The target is the Daphnia homolog of Swi5-dependent recombination DNA repair protein 1.

Target sequence: MENSMEQIIKRIKEKEEILRKLKMVKLHRAKHNTTELENLIKEWLGVCQQTLQDLEQKLKDQSSDSADIGIPKILEHLNIEPELVGYSIEDEMFTN

Starting antibody Fv, with heavy (HC) and light (LC) chains each numbered sequentially: VH: EVQLVESGGGLVQPGGSLRLSCAASGFTLSDYDMHWVRQAPGKGLEWVASIDPDDGDTYYADSVKGRFTISADTSKNTAYLQMNSLRAEDTAVYYCARDLRSPHPLLRGRFDYWGQGTLVTVSS VL: DIQMTQSPSSLSASVGDRVTITCRASQSVTNLIAWYQQKPGKAPKLLIYSTDILYSGVPSRFSGSRSGTDFTLTISSLQPEDFATYYCQQADTYTGTITFGQGTKVEIK

Predicted starting complex, target first:
Amino acid sequence: MENSMEQIIKRIKEKEEILRKLKMVKLHRAKHNTTELENLIKEWLGVCQQTLQDLEQKLKDQSSDSADIGIPKILEHLNIEPELVGYSIEDEMFTN
Amino acid sequence: EVQLVESGGGLVQPGGSLRLSCAASGFTLSDYDMHWVRQAPGKGLEWVASIDPDDGDTYYADSVKGRFTISADTSKNTAYLQMNSLRAEDTAVYYCARDLRSPHPLLRGRFDYWGQGTLVTVSS
Amino acid sequence: DIQMTQSPSSLSASVGDRVTITCRASQSVTNLIAWYQQKPGKAPKLLIYSTDILYSGVPSRFSGSRSGTDFTLTISSLQPEDFATYYCQQADTYTGTITFGQGTKVEIK
Repeated sequence: MENSMEQIIKRIKEKEEILRKLKMVKLHRAKHNTTELENLIKEWLGVCQQTLQDLEQKLKDQSSDSADIGIPKILEHLNIEPELVGYSIEDEMFTN
Repeated sequence: EVQLVESGGGLVQPGGSLRLSCAASGFTLSDYDMHWVRQAPGKGLEWVASIDPDDGDTYYADSVKGRFTISADTSKNTAYLQMNSLRAEDTAVYYCARDLRSPHPLLRGRFDYWGQGTLVTVSS
Repeated sequence: DIQMTQSPSSLSASVGDRVTITCRASQSVTNLIAWYQQKPGKAPKLLIYSTDILYSGVPSRFSGSRSGTDFTLTISSLQPEDFATYYCQQADTYTGTITFGQGTKVEIK
């Protein structure tokens, strides 16, 4: 279980790096083709959100201590700003 | 041109079996997730099954688990739905659908091409 | 399991009207929401995916939006070819399940 959790966290860190690279591409392309770039970023935002939701669910399924499992806690562990992945801490849901 | 053509529908008694085929042309089946979606007469859309042809993972709606099997034969560019232990509530038009190609395996549920559908009637 | 509740179940409208269809998720979901159009006797067609991305070849009068768990399809000026039934769809990649809303029929007034 801990090995599975560490493997999942490693995969999330890999996805975080992909997201950071996509944001750099977004900034570079903003002056050339904003519609295509916006769609690509929306698709990758969806990937990040789905990864976080799958991880949350997998951790809850594998842990008896599910009260400490949630997307805010996962983001905190990964040092990812909630706004980067379209998550509202106040609303406790994805909003973007 | 992308096309999906379903076949194999018909009238069958409760408890019977049918095998549906979805022949694909204009694209390579193994590059796309494939889905079966059904629609009972006068009703809405209901997802039935999915297959990821890269790793062979399959997914089923609870209403058909254990009775239906989705498969693909990449050499024939064809997907299949084996339906066993059919019930009256399985009566529907069955569509096959292709998922939009994605550079990332987590992007699903964007069915960009559909077949014409094949009618399955389960009646005594 | 995630439920997608569409409203209204049907509506009557005239050519040129602005039409709004809402789909509510029973819990928090990602932005991976799609919209389909279906005409009688025909297969569905993809309109919108990832909440607001217009599928290739779909007219720009179609748009999608989100507010929390409410997802909206808007047709800014209804055309004769837009009289159809519309479905939203959610995909859950953890379980591999896909859920359609129950449909909204748009009819000629």

All structures and binding changes described here are computational predictions, not laboratory measurements.

Round 1 tests LC Y94->I in CDR-L3. The tyrosine lies against target D54, Q57 and K58, hydrogen-bonding to D61 and, through its backbone, to D54. The swap is predicted to destabilize the complex. No reliable binding mode emerges, perhaps because isoleucine lacks the reach and hydroxyl needed for this polar stretch of helix.

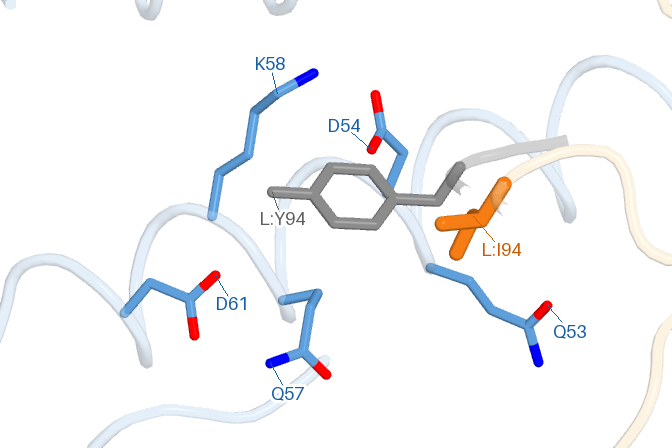
LC Y94->I near target D54, Q57, K58 and D61, with the old side chain gray, the new one orange and target residues blue. The close-ups each come from a single predicted structure, whose polar contacts are dashed; a bond that most other predictions lack is treated as absent in the text.

Round 2 makes LC V29->Q in CDR-L1, where valine only grazes target Q53 and F94. The variant is a poorer predicted binder, and its placement is uncertain. Valine's sparse contacts do not explain this, though it may support the loop from within.

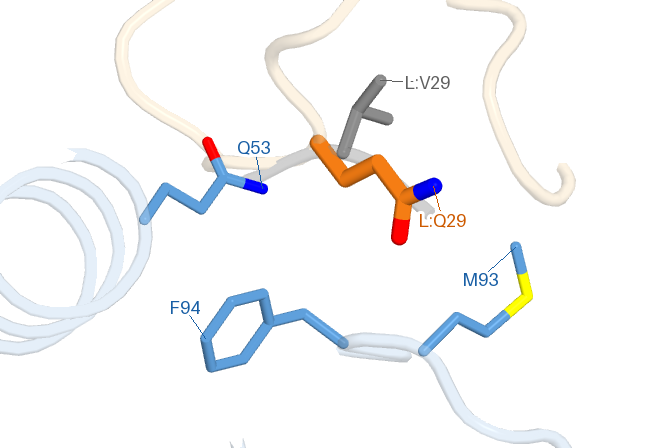
LC V29->Q with target Q53, M93 and F94.

In round 3, LC N31->Y replaces a CDR-L1 asparagine that hydrogen-bonds to the backbone of target K42 and, through its own backbone, to Q49. This is expected to hurt. The variant cannot be docked with confidence; a ring may be too bulky so close to the target's main chain.

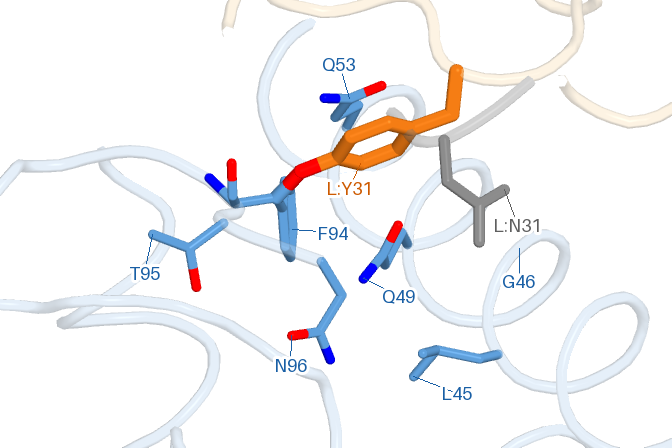
LC N31->Y with target L45, G46, Q49 and F94.

Round 4 tries LC Y94->K, again replacing the tyrosine that spans target D54 to D61. It underperforms in silico and yields no dependable pose. Lysine could in principle pair with either aspartate, but positive charge appears to be no substitute for the ring and hydroxyl.

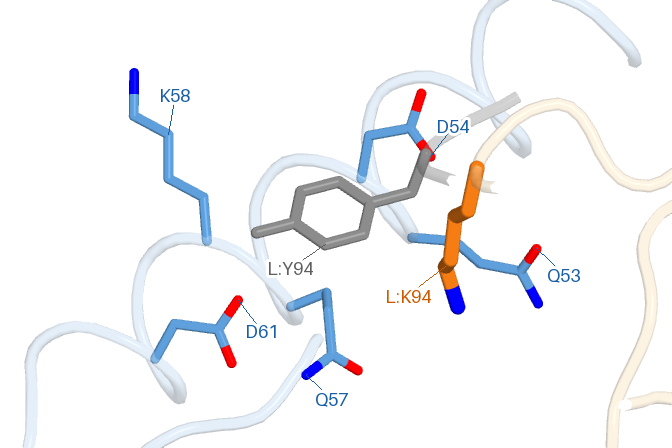
LC Y94->K with target D54, Q57, K58 and D61.

Round 5 introduces HC P103->W in CDR-H3, where proline just brushes target W44. The swap is predicted to stabilize the complex greatly and becomes the parent. Tryptophan rests against target L40, E43, W44 and V47 and hydrogen-bonds to E43. HC L106 gains contact with target Q50, while HC H104 leaves W44 and LC S28 loses its backbone bond to Q53. The indole probably covers a hydrophobic patch that proline left exposed, with its NH suited to the neighboring glutamate.

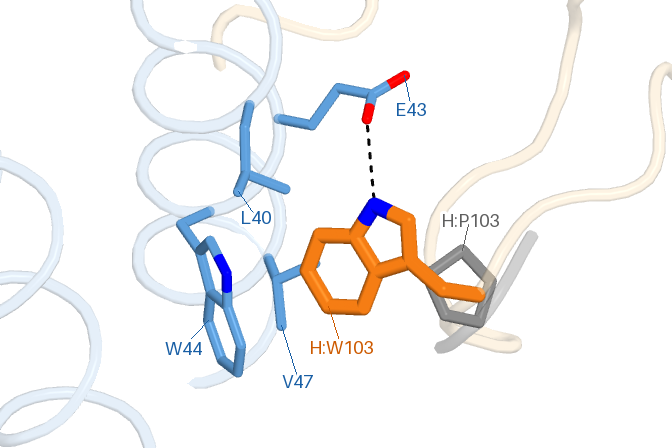
HC P103->W with target L40, E43, W44 and V47.

Round 6 combines the reversion HC W103->P with LC T93->V. The tryptophan covers the patch around target W44, and the CDR-L3 threonine hydrogen-bonds to target Q50 and D54. The pair is a poorer predicted binder than the parent. The pose changes, leaving proline against target L40 and valine against V47. Losing the indole probably matters, given round 5, but the cost of losing the threonine hydroxyl cannot be separated out.

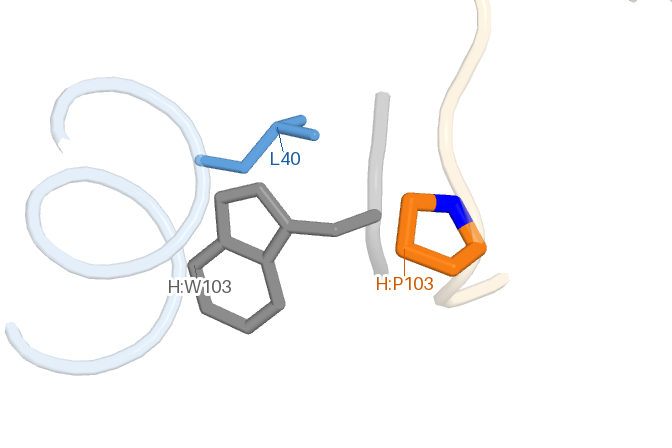
HC W103->P with target L40, the old binder laid onto the new pose.

Round 7 makes LC V29->I, at the valine that skims target Q53 and F94. Predicted binding is essentially unchanged, and the parent is kept. Isoleucine makes the same marginal contacts. Together with round 2, this suggests that the position tolerates a branched hydrophobic side chain more readily than a polar one.

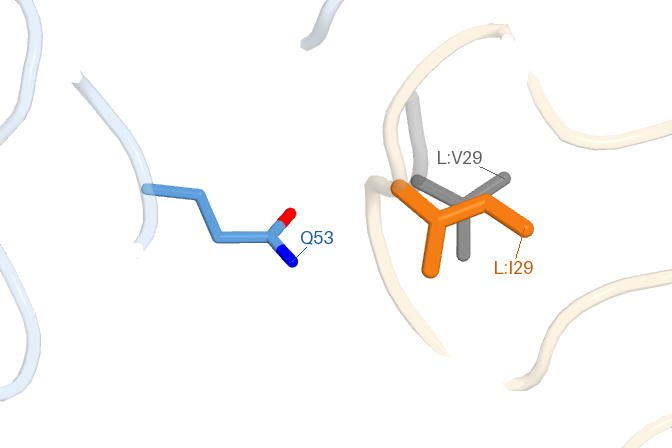
LC V29->I with target Q53.

Round 8 pairs LC D52->I with LC Y94->E. The CDR-L2 aspartate forms a salt bridge with target K42, and the tyrosine lies along D54, Q57, K58 and D61. The variant underperforms badly in silico. Isoleucine touches K42 without pairing with its charge, and glutamate makes only glancing contact with K58. LC V29 and N31 gain hydrogen bonds, but HC L106, HC L107 and LC S28 lose contacts. Either swap could be responsible, since each removes a polar anchor.

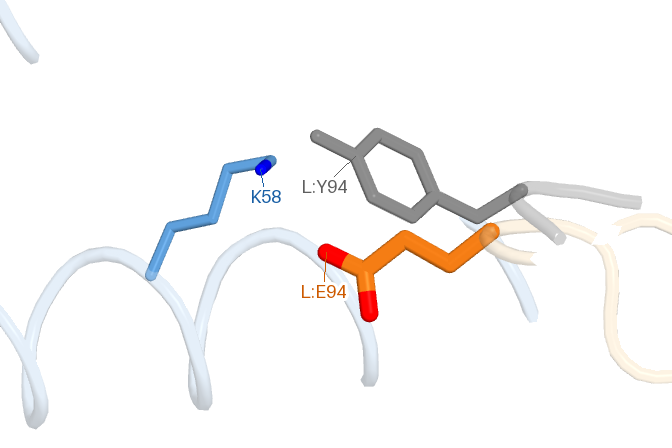
LC Y94->E with target K58, the old binder laid onto the new pose.

Round 9 tests LC N31->F, at the asparagine bonded to target K42 and Q49. It is predicted to destabilize the complex severely. Phenylalanine sits against target G46 and V47 and makes neither hydrogen bond. LC S50 gains a bond to target E43, but HC L106 loses T51 and LC S28 loses M93 and F94. As with tyrosine, the likely problem is a large ring where a small amide fits.

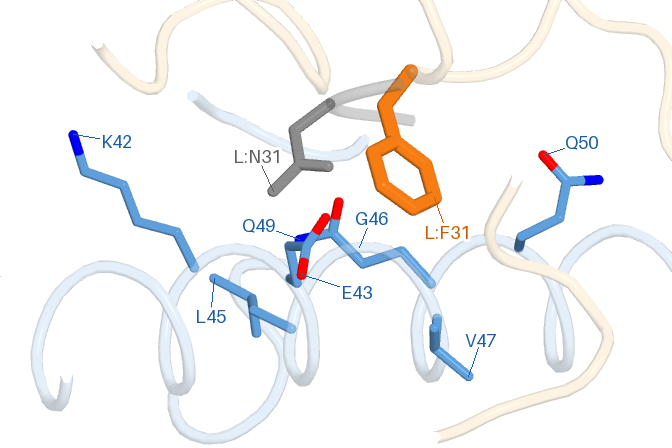
LC N31->F with target K42, G46, V47 and Q49.

Round 10 combines LC T30->S with the framework swap LC Y49->R. Threonine contacts target Q49 and Q50, hydrogen-bonding to the latter, while tyrosine by now scarcely reaches E43. The pair outperforms the parent in silico, and both swaps are carried forward. Serine keeps threonine's contacts and adds a backbone bond to target Q53, and arginine forms a salt bridge with E43. HC L106 loses target Q50, and LC T69 loses M93. Both new interactions plausibly contribute, but neither swap is tested alone.

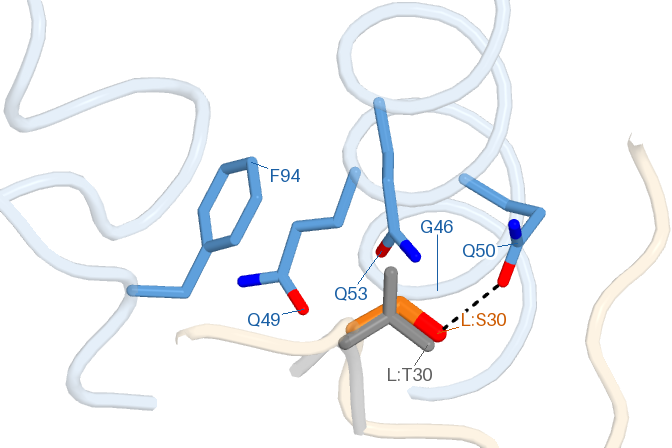
LC T30->S with target Q49, Q50 and Q53.

Round 11 makes LC Y94->E by itself, removing the ring that runs from target D54 to D61. This is expected to hurt considerably. Glutamate retains the backbone bond to D54 and touches K58, but loses Q57 and D61 and brings a negative charge close to D54. New contacts from LC N31 and D52 to target K42 do not compensate. Repulsion probably compounds the loss of the tyrosine, and this swap could account for much of round 8.

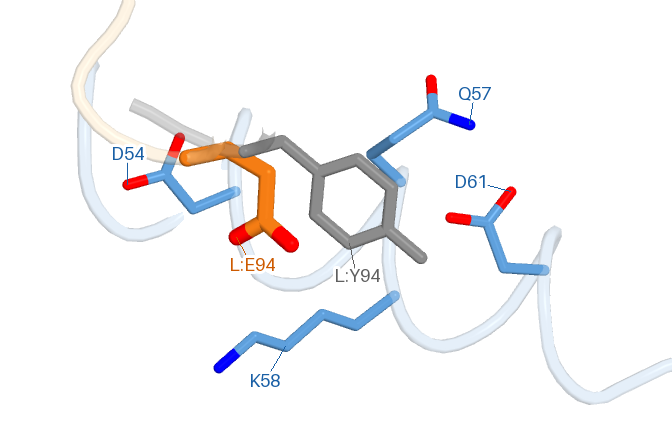
LC Y94->E with target D54, Q57, K58 and D61.

In round 12, LC S30->R replaces the serine that contacts target Q49 and hydrogen-bonds to Q50 and Q53. The result is a much poorer predicted binder with no trustworthy pose. Serine and threonine both fit here, so arginine may simply be too long for the space.

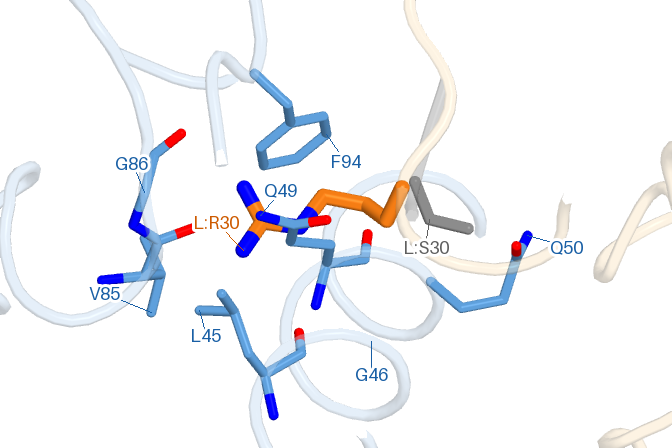
LC S30->R with target G46, Q49, Q50 and F94, the variant laid onto the earlier design's pose.

Round 13 tests LC L32->I in CDR-L1, where leucine lies against target G46 and Q50. The swap is expected to help and joins the parent. Isoleucine touches the same residues, and HC L106 regains target Q50. Branching nearer the backbone may improve the local fit, although the contacts offer little explanation.

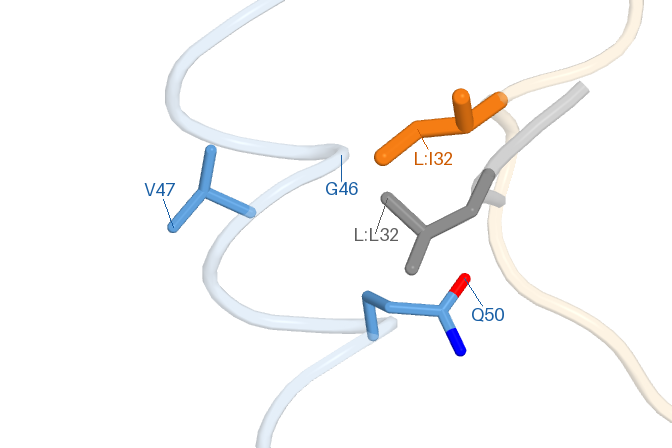
LC L32->I with target G46, V47 and Q50.

Round 14 pairs HC W103->I with LC I53->S. The tryptophan covers target L40, E43, W44 and V47, and the CDR-L2 isoleucine rests on N39, K42 and E43. Together the swaps are predicted to destabilize the complex sharply. HC I103 keeps L40 and W44 but loses V47 and the bond to E43, while LC S53 hardly reaches N39 and K42. Both smaller side chains probably bury less surface, and their shares of the loss are unresolved.

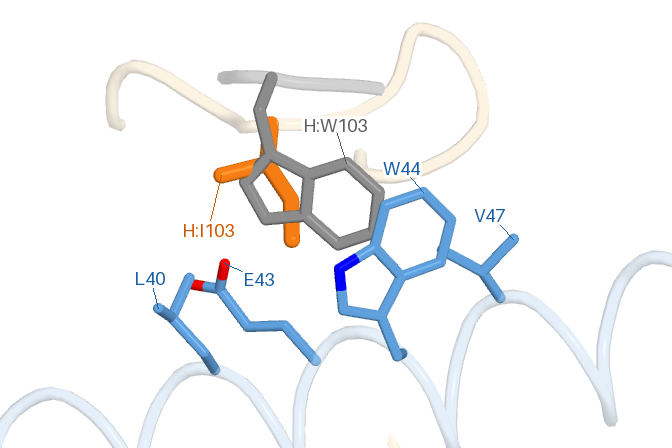
HC W103->I with target L40, E43, W44 and V47.

Round 15 makes HC L106->W in CDR-H3, where leucine contacts target Q50 and T51. The variant underperforms in silico and is dropped. Tryptophan touches the same residues, so the contacts do not account for the decline; its extra bulk may fit awkwardly.

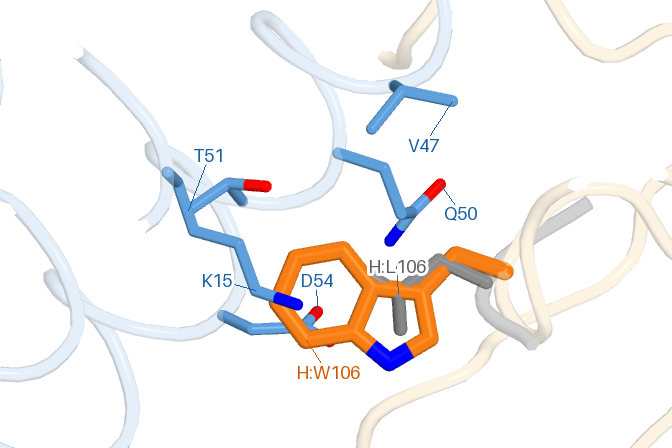
HC L106->W with target V47, Q50, T51 and D54.

The best design is the round 13 parent, carrying HC P103->W and LC T30->S, L32->I and Y49->R. It is a far better predicted binder than the start, with a confidently modelled interface.

Final sequence: VH: EVQLVESGGGLVQPGGSLRLSCAASGFTLSDYDMHWVRQAPGKGLEWVASIDPDDGDTYYADSVKGRFTISADTSKNTAYLQMNSLRAEDTAVYYCARDLRSWHPLLRGRFDYWGQGTLVTVSS VL: DIQMTQSPSSLSASVGDRVTITCRASQSVSNIIAWYQQKPGKAPKLLIRSTDILYSGVPSRFSGSRSGTDFTLTISSLQPEDFATYYCQQADTYTGTITFGQGTKVEIK

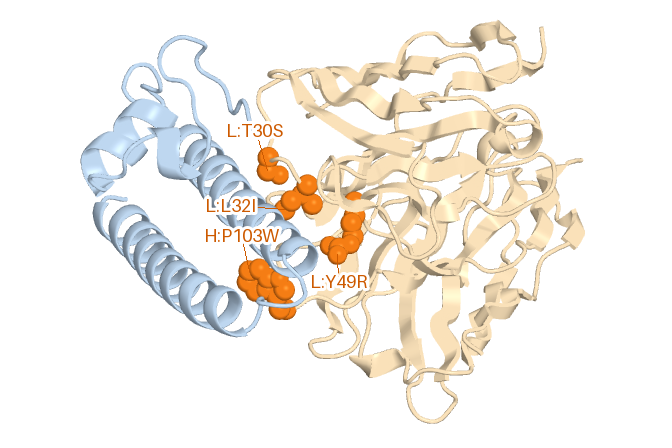
The whole final complex, with the target pale blue, the binder pale orange and side chains that differ from the start as orange spheres.

The predictions favor a binder that follows the target helix from N39 to D61. The clearest gain comes from tryptophan at HC 103, covering target L40, W44 and V47 while bonding to E43. Further along the helix, LC 94 favors tyrosine, which reaches D61. Between them, compact side chains do best: serine or threonine at LC 30, asparagine at LC 31, isoleucine at LC 32 and leucine at HC 106. Behind these, LC 29 accepts valine or isoleucine.

The favored design also pairs LC R49 with target E43 and LC D52 with K42, sets LC I53 against N39 and K42, and bonds LC T93 to Q50 and D54, although these positions were changed only in combination. LC S28 and R66, never varied, hold the target loop around F94. The predictions argue against aromatic rings at LC 31, arginine at LC 30, glutamine at LC 29, tryptophan at HC 106, and aliphatic or charged replacements for LC Y94, especially an acid beside target D54.